# Shaping a minibinder against a bacterial aldolase

A histidine in a loop marks one edge of this site on a putative bacterial 4-hydroxy-4-methyl-2-oxoglutarate aldolase. Beyond it lies a largely helical surface of valine, isoleucine and methionine, bordered by charged residues. Every structure and binding outcome here is a computer prediction, not a measurement.

Target sequence: MSFEKYRARLEKLSSTNIADALDTYGLKGATYGIRPIWEGAGKIVGEAVTVKITAAGLTKGKNHLGVKAIDLAKPGDVIIIDNGGRLDTSCWGGILANGAKMKGINGVVIDGACRDVDDYVDIKFPVYSRGAVVATARGRIMEEATNVMIQFAGVQVRPGDIVFGDRSGVVVIPREKLEEVVVKAEELYEKEEAMVAEIRAGKSMLEVDNKYSYEKMLNK

Starting 86-residue binder: MEEEFKKLDKRFAEIKKNMENYSEEEKEKLKKESRKKLKKFFKKLDFSGKDKYIHKGQGMFLLITAYMLFDDDELFEELEDYLENN

The predicted pose of the binder on its target:
């Protein structure tokens, strides 16, 4: 199944459309606490390249943090980083962002913190995180693995799963469920647009709610 | 600078494609060649103009490529610091 045929369809949706679609299938994909770190970061959509981070210690990391992920990623991919929600150190910075941008990576989403936010603004590189800090990763954390299964803000994420981000946050779609989730999210989007259009045309909220709830019952 | 970037990128791609065919002596020679060429490229980078971020991106892209080819930690740290401090 080719992800690229879904990219344009996803870009027309919101994270809430996708989260609601996931709920109808009992799928766990909605994260929390992860927001664009800068206002113009915009919507991101891409296939996941994962990074798992752990604390620094006697075991040394094999690679410089984030380097292997940038090397493995294809143009249009999203790097997704599990730093356990830590806010005492950054795990992404301006130099890595410059390299990632050159590679055509669509953005980075972080369960943790980043630094050098002005660099992201200057190069228009989307970064989502729990916040920004000034402290370097050196001596504090290390890359444990790249492109493995991770826990990201309470969600299981595997390499190749679909990462979607907007101003509300980050949602992850299991790769095998992409078609079903997109189709359902599009239904929810269209229903919402129809309801809003009727409200803007002057119909009462009660009339609109009754109409679409009744139709929902009839279409079971 | 664009021409210099493309030339070095092409050279690294050739090395990557043929990596399994090189002897350990050849790999060591290529590592030394690549270190010299990469440092020369970095000295030509200009961070003072509107192309500042293009040059940082080109530098980091080539540095990552060379690191994945040769596992040269010392060079990586030196050149990453160079990019960060400019």
């Amino acid at each position: 199944m080719s992800f690229e045929k879904y990219r344009a369809r996803l870009e027309k949706l919101s994270s809430t459309n996708i989260a609601d679609a996931l709920d109808t299938y009992g799928l766990k994909g909605a994260t929390y606490g992860i927001r664009p770190i800068w206002e113009g970061a915009g919507k991101i959509v891409g296939e996941a390249v994962t990074v798992k981070i752990t604390a620094a210690g006697l075991t040394k990391g094999k690679n410089h943090l984030g380097v292997k992920a940038i090397d493995l990623a294809k143009p249009g991919d999203v790097i997704i980083i599990d730093n356990g929600g830590r806010l005492d150190t950054s795990c992404w910075g301006g130099i890595l962002a410059n390299g990632a941008k050159m590679k055509g990576i669509n953005g980075v989403v972080i369960d943790g913190a980043c630094r050098d936010v002005d660099d992201y603004v200057d190069i228009k590189f989307p970064v989502y995180s729990r916040g920004a800090v000034v402290a370097t990763a050196r001596g504090r954390i290390m890359e444990e693995a790249t492109n493995v299964m991770i826990q990201f803000a309470g969600v299981q994420v595997r390499p190749g799963d679909i990462v979607f981000g907007d101003r509300s946050g980050v949602v992850v779609i299991p790769r095998e469920k992409l078609e079903e989730v997109v189709v359902k999210a599009e239904e929810l989007y269209e229903k919402e647009e129809a309801m809003v259009a009727e409200i803007r045309a002057g119909k009462s909220m009660l009339e609109v709610d009754n109409k679409y709830s009744y139709e929902k019952m009839l279409n079971k | 600078m664009e021409e210099e970037f493309k030339k070095l990128d092409k050279r690294f791609a050739e090395i990557k494609k043929n990596m399994e065919n090189y002897s350990e002596e050849e790999k060591e020679k290529l590592k030394k060649e690549s270190r010299k060429k990469l440092k020369k490229f970095f000295k030509k980078l200009d961070f003072s103009g509107k192309d500042k971020y293009i040059h940082k991106g080109q530098g980091m892209f080539l540095l990552i490529t060379a690191y994945m080819l040769f596992d040269d930690d010392e060079l990586f740290e030196e050149l990453e610091d160079y990019l960060e401090n400019n």

That histidine, target H64, meets Y67 from the binder's helix 3 and D73, F76 and E77 from its helix 4. Helix 3 also runs across target V67, I70, I95 and M102. Each design is made from, and compared with, the best so far, called the template.

## E84P

This mutation is predicted to diminish binding sharply. Binder E84, near the end of helix 4, forms a salt bridge with target R115, whereas the proline design cannot be placed reliably on the target. Proline removes both the charge and a backbone amide hydrogen, so a lost ion pair or a distorted helix could be responsible.

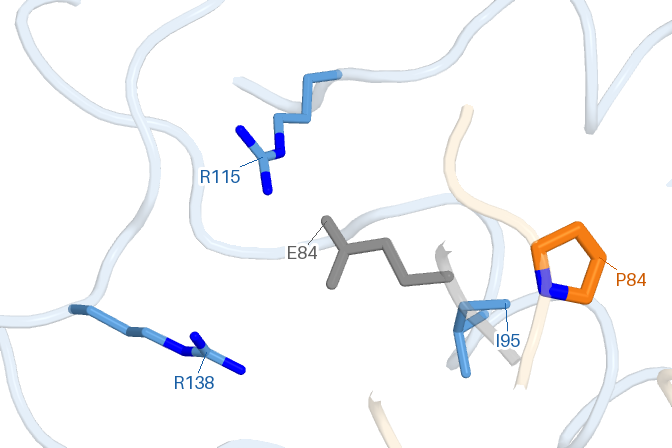
E84P laid onto the template's pose, with the old side chain gray, the new one orange and target I95, R115 and R138 blue. Throughout, dashed lines are the polar contacts of just the one model drawn; the description keeps to bonds found in a majority of the models.

## M60L and E84K

Predicted binding is far weaker with this pair, and no dependable pose emerges. In the template, binder M60 on helix 3 lies against target I95 and G99. A branched leucine may fit there poorly, and a lysine at binder position 84 may repel target R115, but the effects cannot be separated.

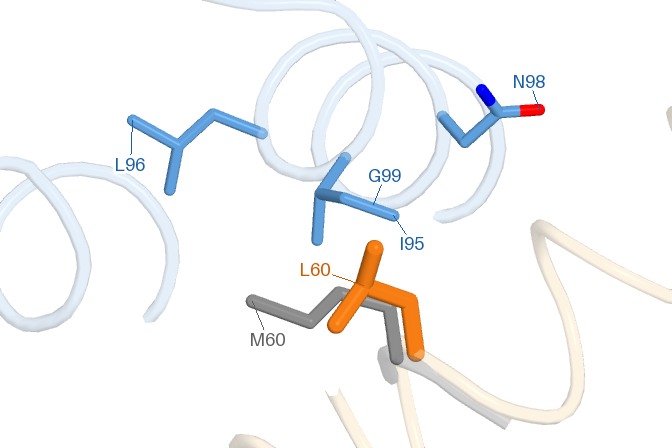
M60L with target I95, L96, N98 and G99.

## D73N

The change is predicted to be neutral and is not kept. Asparagine on helix 4 hydrogen-bonds to target H64 just as aspartate does, which suggests that this contact does not need a negative charge.

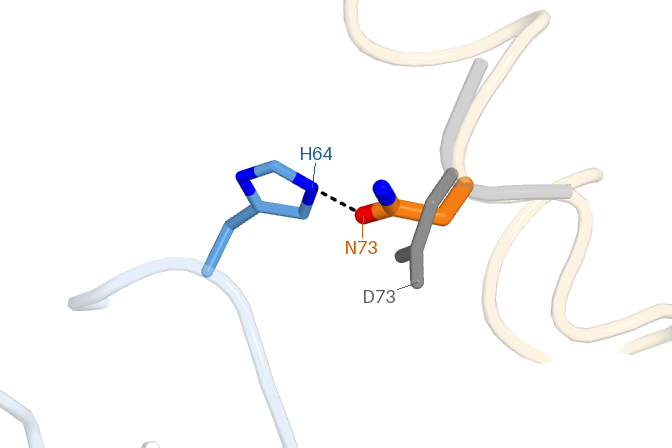
D73N beside target H64.

## E77T

Predicted binding is essentially unchanged, so the template stands. Binder E77 on helix 4 rests against target H64, while the shorter threonine only grazes it. That packing seems to contribute little.

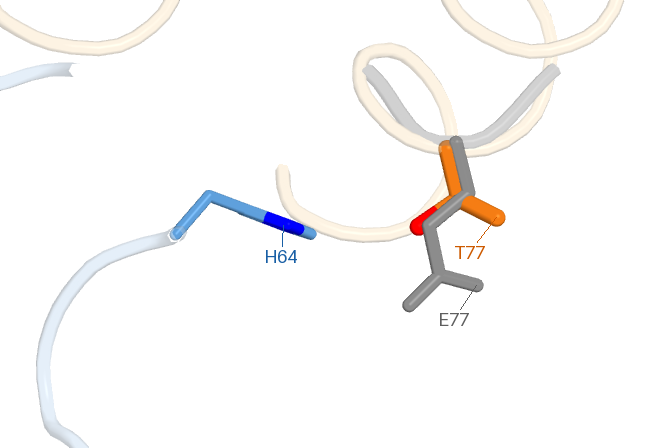
E77T beside target H64.

## F76Y

This design outperforms the template in silico and replaces it. Both rings sit on helix 4 against target H64 and V67. A hydroxyl may suit the polar surroundings of a histidine, but no new hydrogen bond appears, and the contacts leave the gain unexplained.

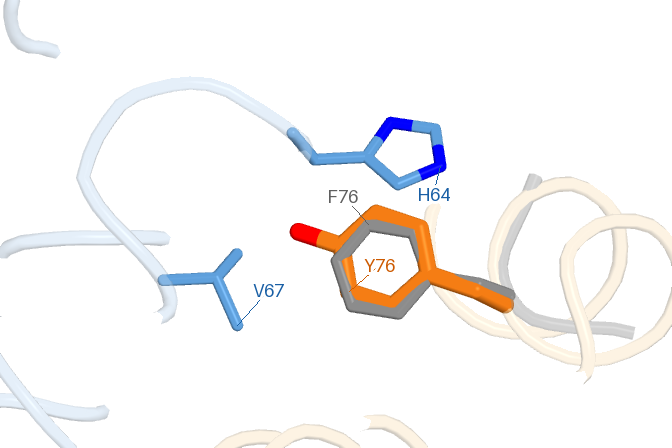
F76Y with target H64 and V67.

## D73L and E80Y

Together these helix 4 mutations are predicted to be strongly deleterious. Binder L73 trades the hydrogen bond to target H64 for simple packing, and binder Y67 loses contact with the same histidine. Binder Y80 lies against target I95, which the glutamate hardly reaches. The disturbance around the histidine may outweigh that added contact, or the bulky tyrosine may itself be unwelcome.

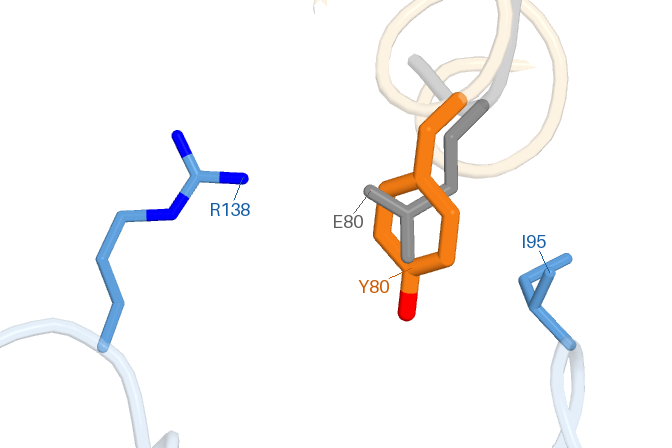
E80Y with target I95 and R138.

## I64V and L83R

The pair underperforms badly in silico, leaving no trustworthy model of the complex. In the template, binder I64 on helix 3 covers target V67, I70 and D71, and binder L83 on helix 4 meets target I95. Placing a charged arginine against that isoleucine is a plausible cause, although the smaller valine could contribute.

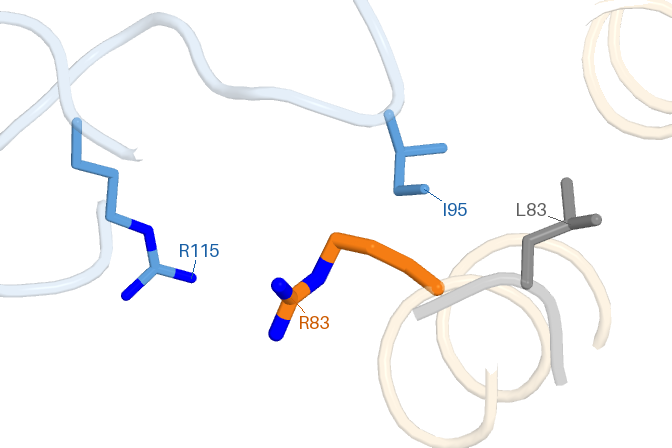
L83R laid onto the template's pose, with target I95 and R115.

## K56T and Y76F

Predicted binding stays about level, and the template keeps K56 and Y76. Threonine on helix 3 preserves the lysine's contact with target N98, and phenylalanine still meets target H64 and V67, though binder M68 slips off that valine. Since tyrosine was favored on its own, the threonine may be offsetting its removal, but the contacts do not show how.

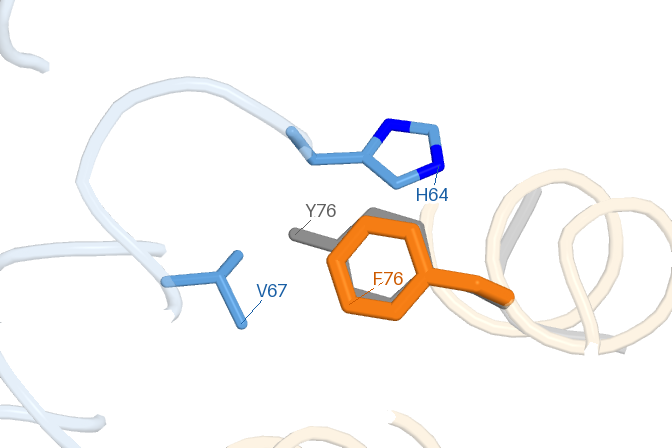
Y76F with target H64 and V67.

## F61L and D73N

This combination is predicted to boost binding, and both mutations enter the template. Binder L61 on helix 3 retains the ring's contacts with target M102 and K103, while binder N73 keeps the hydrogen bond to target H64. D73N alone was neutral on an earlier template, which points tentatively to the leucine. A smaller aliphatic group may settle more easily against those flexible target side chains.

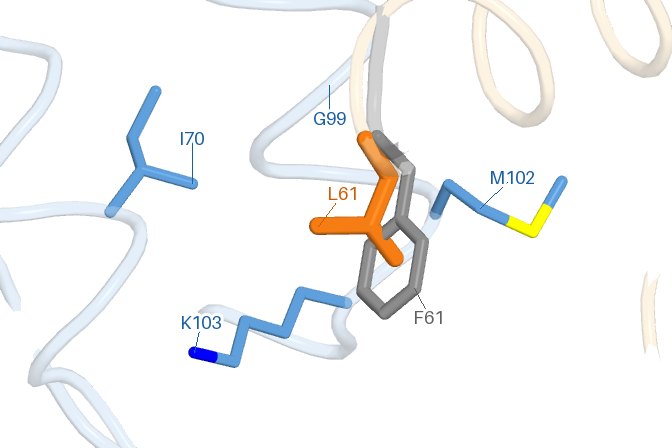
F61L with target I70, G99, M102 and K103.

## E84M

Methionine here is predicted to be neutral and is not adopted. In the current template, binder E84 leans on target I95 instead of pairing with target R115, and methionine does the same. The charge appears dispensable in this arrangement.

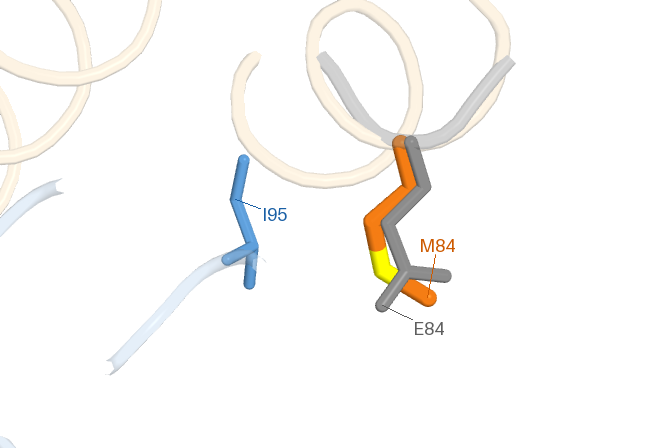
E84M beside target I95.

## F5Y and M68T

With these mutations, predicted binding is weaker. Binder position 5, on helix 1, touches target M102 with either ring. On helix 3, however, binder M68 spans target V67, K68 and D71, while threonine reaches only the aspartate. Lost reach is the likelier explanation, though the added hydroxyl on binder Y5 cannot be excluded.

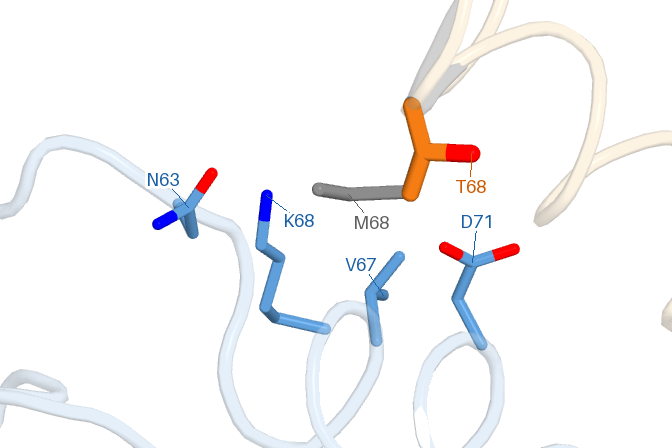
M68T with target N63, V67, K68 and D71.

## I54R and G57S

These helix 3 mutations are predicted to diminish binding. Binder I54 brushes target M102, but arginine finds no lasting partner. Binder G57 lightly contacts target N98, G99 and M102; serine presses against the asparagine and methionine and hydrogen-bonds to the asparagine's backbone and side chain. Meanwhile, binder K56 loses its contact with target N98. The new bonds may not repay the cost of crowding a close approach.

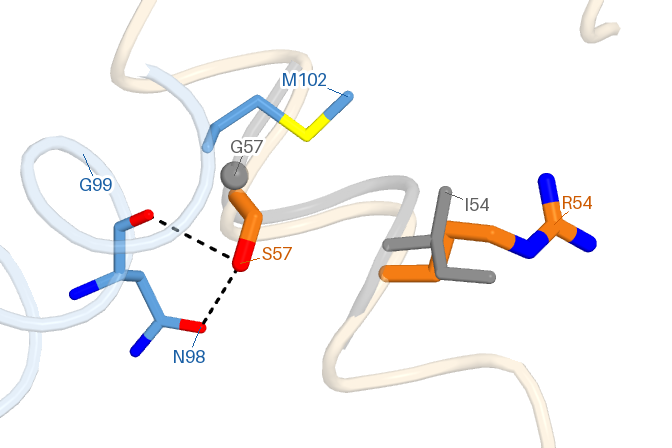
G57S and I54R with target N98, G99 and M102.

## Q58Y

The design performs much like the template in silico and is set aside. Glutamine and tyrosine on helix 3 both lie against target M102, so an aromatic ring apparently adds little here.

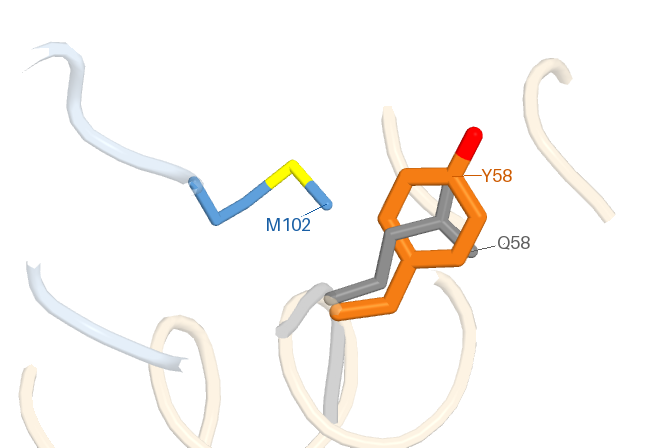
Q58Y beside target M102.

## K16Y and E80M

A large loss of binding is predicted for this pair. Binder K16 on helix 1 forms a salt bridge with target D71, whereas tyrosine makes no persistent contact. Binder M80 gains packing on target I95 and binder L61 reaches target G99, but binder Y67 loses target V67. The broken salt bridge is a natural suspect. However, this is also another steep predicted drop involving replacement of binder E80, so that glutamate may matter despite its faint contact.

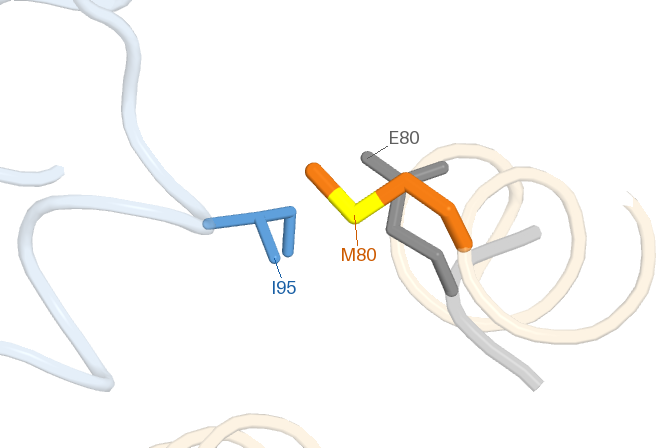
E80M beside target I95.

## M60F and Y76F

This design underperforms the template in silico. Binder F60 adds target L96 to the methionine's contacts with target I95 and G99, and binder F76 keeps the tyrosine's partners. Elsewhere, binder I54 and L61 gain target M102 and G99, respectively, while binder K16 loses its salt bridge and binder M68 leaves target V67. The larger ring may shift the binder, although the M68 contact also vanished in the earlier design containing Y76F.

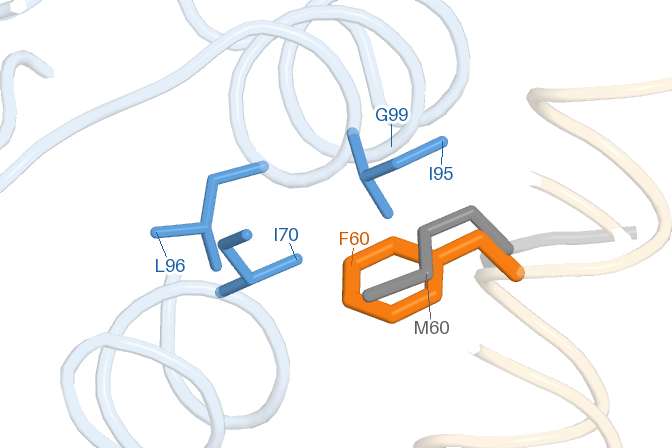
M60F with target I70, I95, L96 and G99.

## G57S and E84I

The combination is predicted to be deleterious. Binder S57 again hydrogen-bonds to target N98 and packs against it and target M102, and binder K56 again loses the asparagine. Binder I84 simply keeps the contact with target I95. The same pattern with a different accompanying mutation strengthens the case against serine without isolating it.

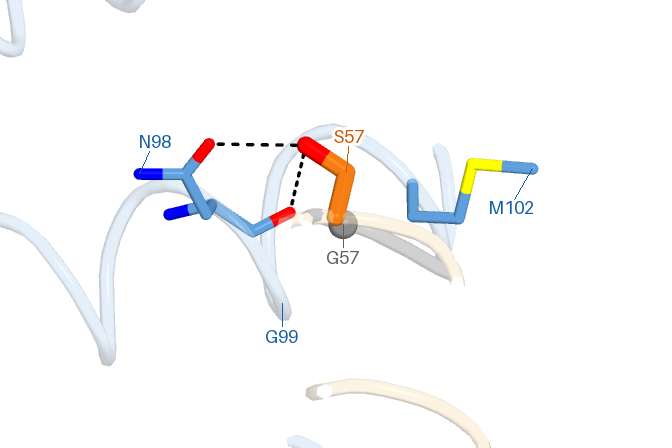
G57S with target N98, G99 and M102.

## D9Y and Y53N

Predicted binding is stronger, and this design becomes the template. On helix 1, binder D9 has no stable target contact, while tyrosine just reaches target K103. On helix 3, binder Y53 hydrogen-bonds to target D122 and packs against it and target I123; asparagine retains only the isoleucine contact. These changes do not explain the improvement, and neither mutation can be credited alone.

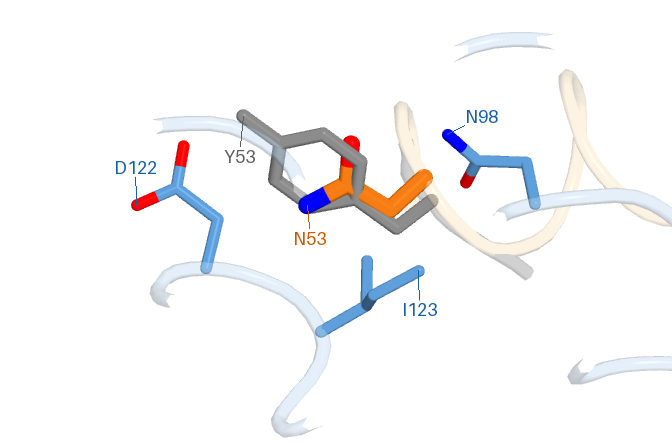
Y53N with target N98, D122 and I123.

## I64T and E84V

The pair is predicted to be neutral and is not carried forward. Binder T64 keeps target V67 but gives up target I70 and D71, while binder V84 stays against target I95. Binder Y67 exchanges packing on target V67 for target N63. A smaller side chain thus seems tolerable at binder position 64, which casts more suspicion on L83R in the earlier pairing with I64V.

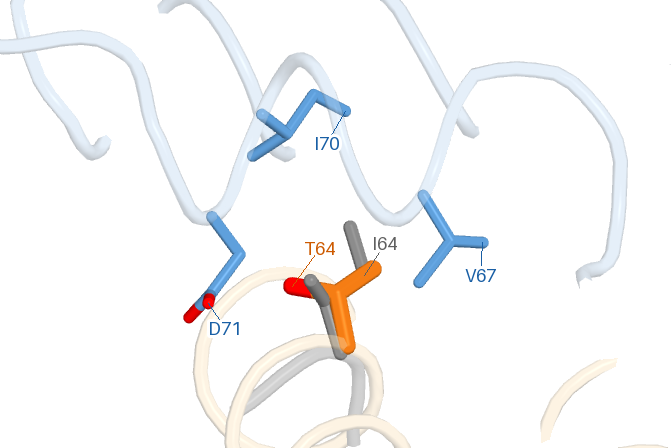
I64T with target V67, I70 and D71.

## The resulting binder

The best design carries D9Y, Y53N, F61L, D73N and F76Y. Its predicted binding is far stronger than that of the starting design, and its interface is modelled with confidence.

Final sequence: MEEEFKKLYKRFAEIKKNMENYSEEEKEKLKKESRKKLKKFFKKLDFSGKDKNIHKGQGMLLLITAYMLFDDNELYEELEDYLENN

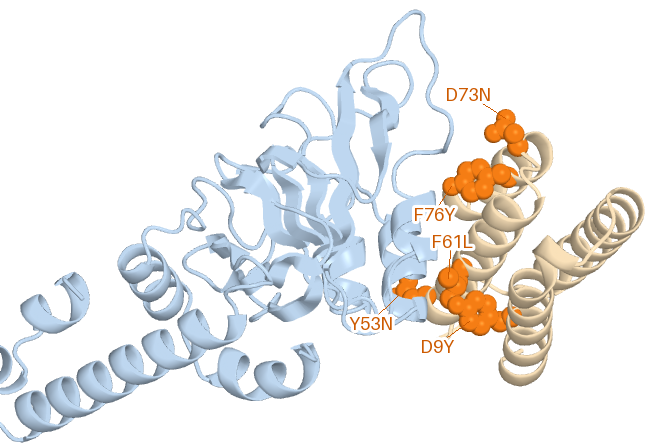
The final complex, with the target pale blue, the binder pale orange and side chains that differ from the start as orange spheres.

## What this target wants from a binder

The predictions favor a mostly aliphatic face on helix 3: binder M60 against target I95 and G99, binder L61 against target M102 and K103, and the long binder M68 across target V67, K68 and D71. Glycine appears preferable at binder position 57, where the helix passes close to the target, and so does a hydrophobic residue at binder position 83, beside target I95.

Around target H64, they favor the aromatic binder residues Y67 and Y76, with a hydrogen-bonding side chain, charged or not, at binder position 73. They also favor retaining binder K16 opposite target D71 and leaving binder E80 in place. Binder Y9 and N53 are favored as a pair, for unclear reasons. Binder positions 58, 64 and 77 tolerate some change, and position 84 accepts methionine or valine once it lies against target I95.

The changes to avoid in the binder are proline at 84 and, less certainly because they come from paired mutations, positive charge at 83 or 84, leucine or phenylalanine at 60, a short side chain at 68 and large hydrophobic groups at 80. Added contacts alone are a poor guide on this surface, since several designs gain packing or hydrogen bonds while their predicted binding weakens.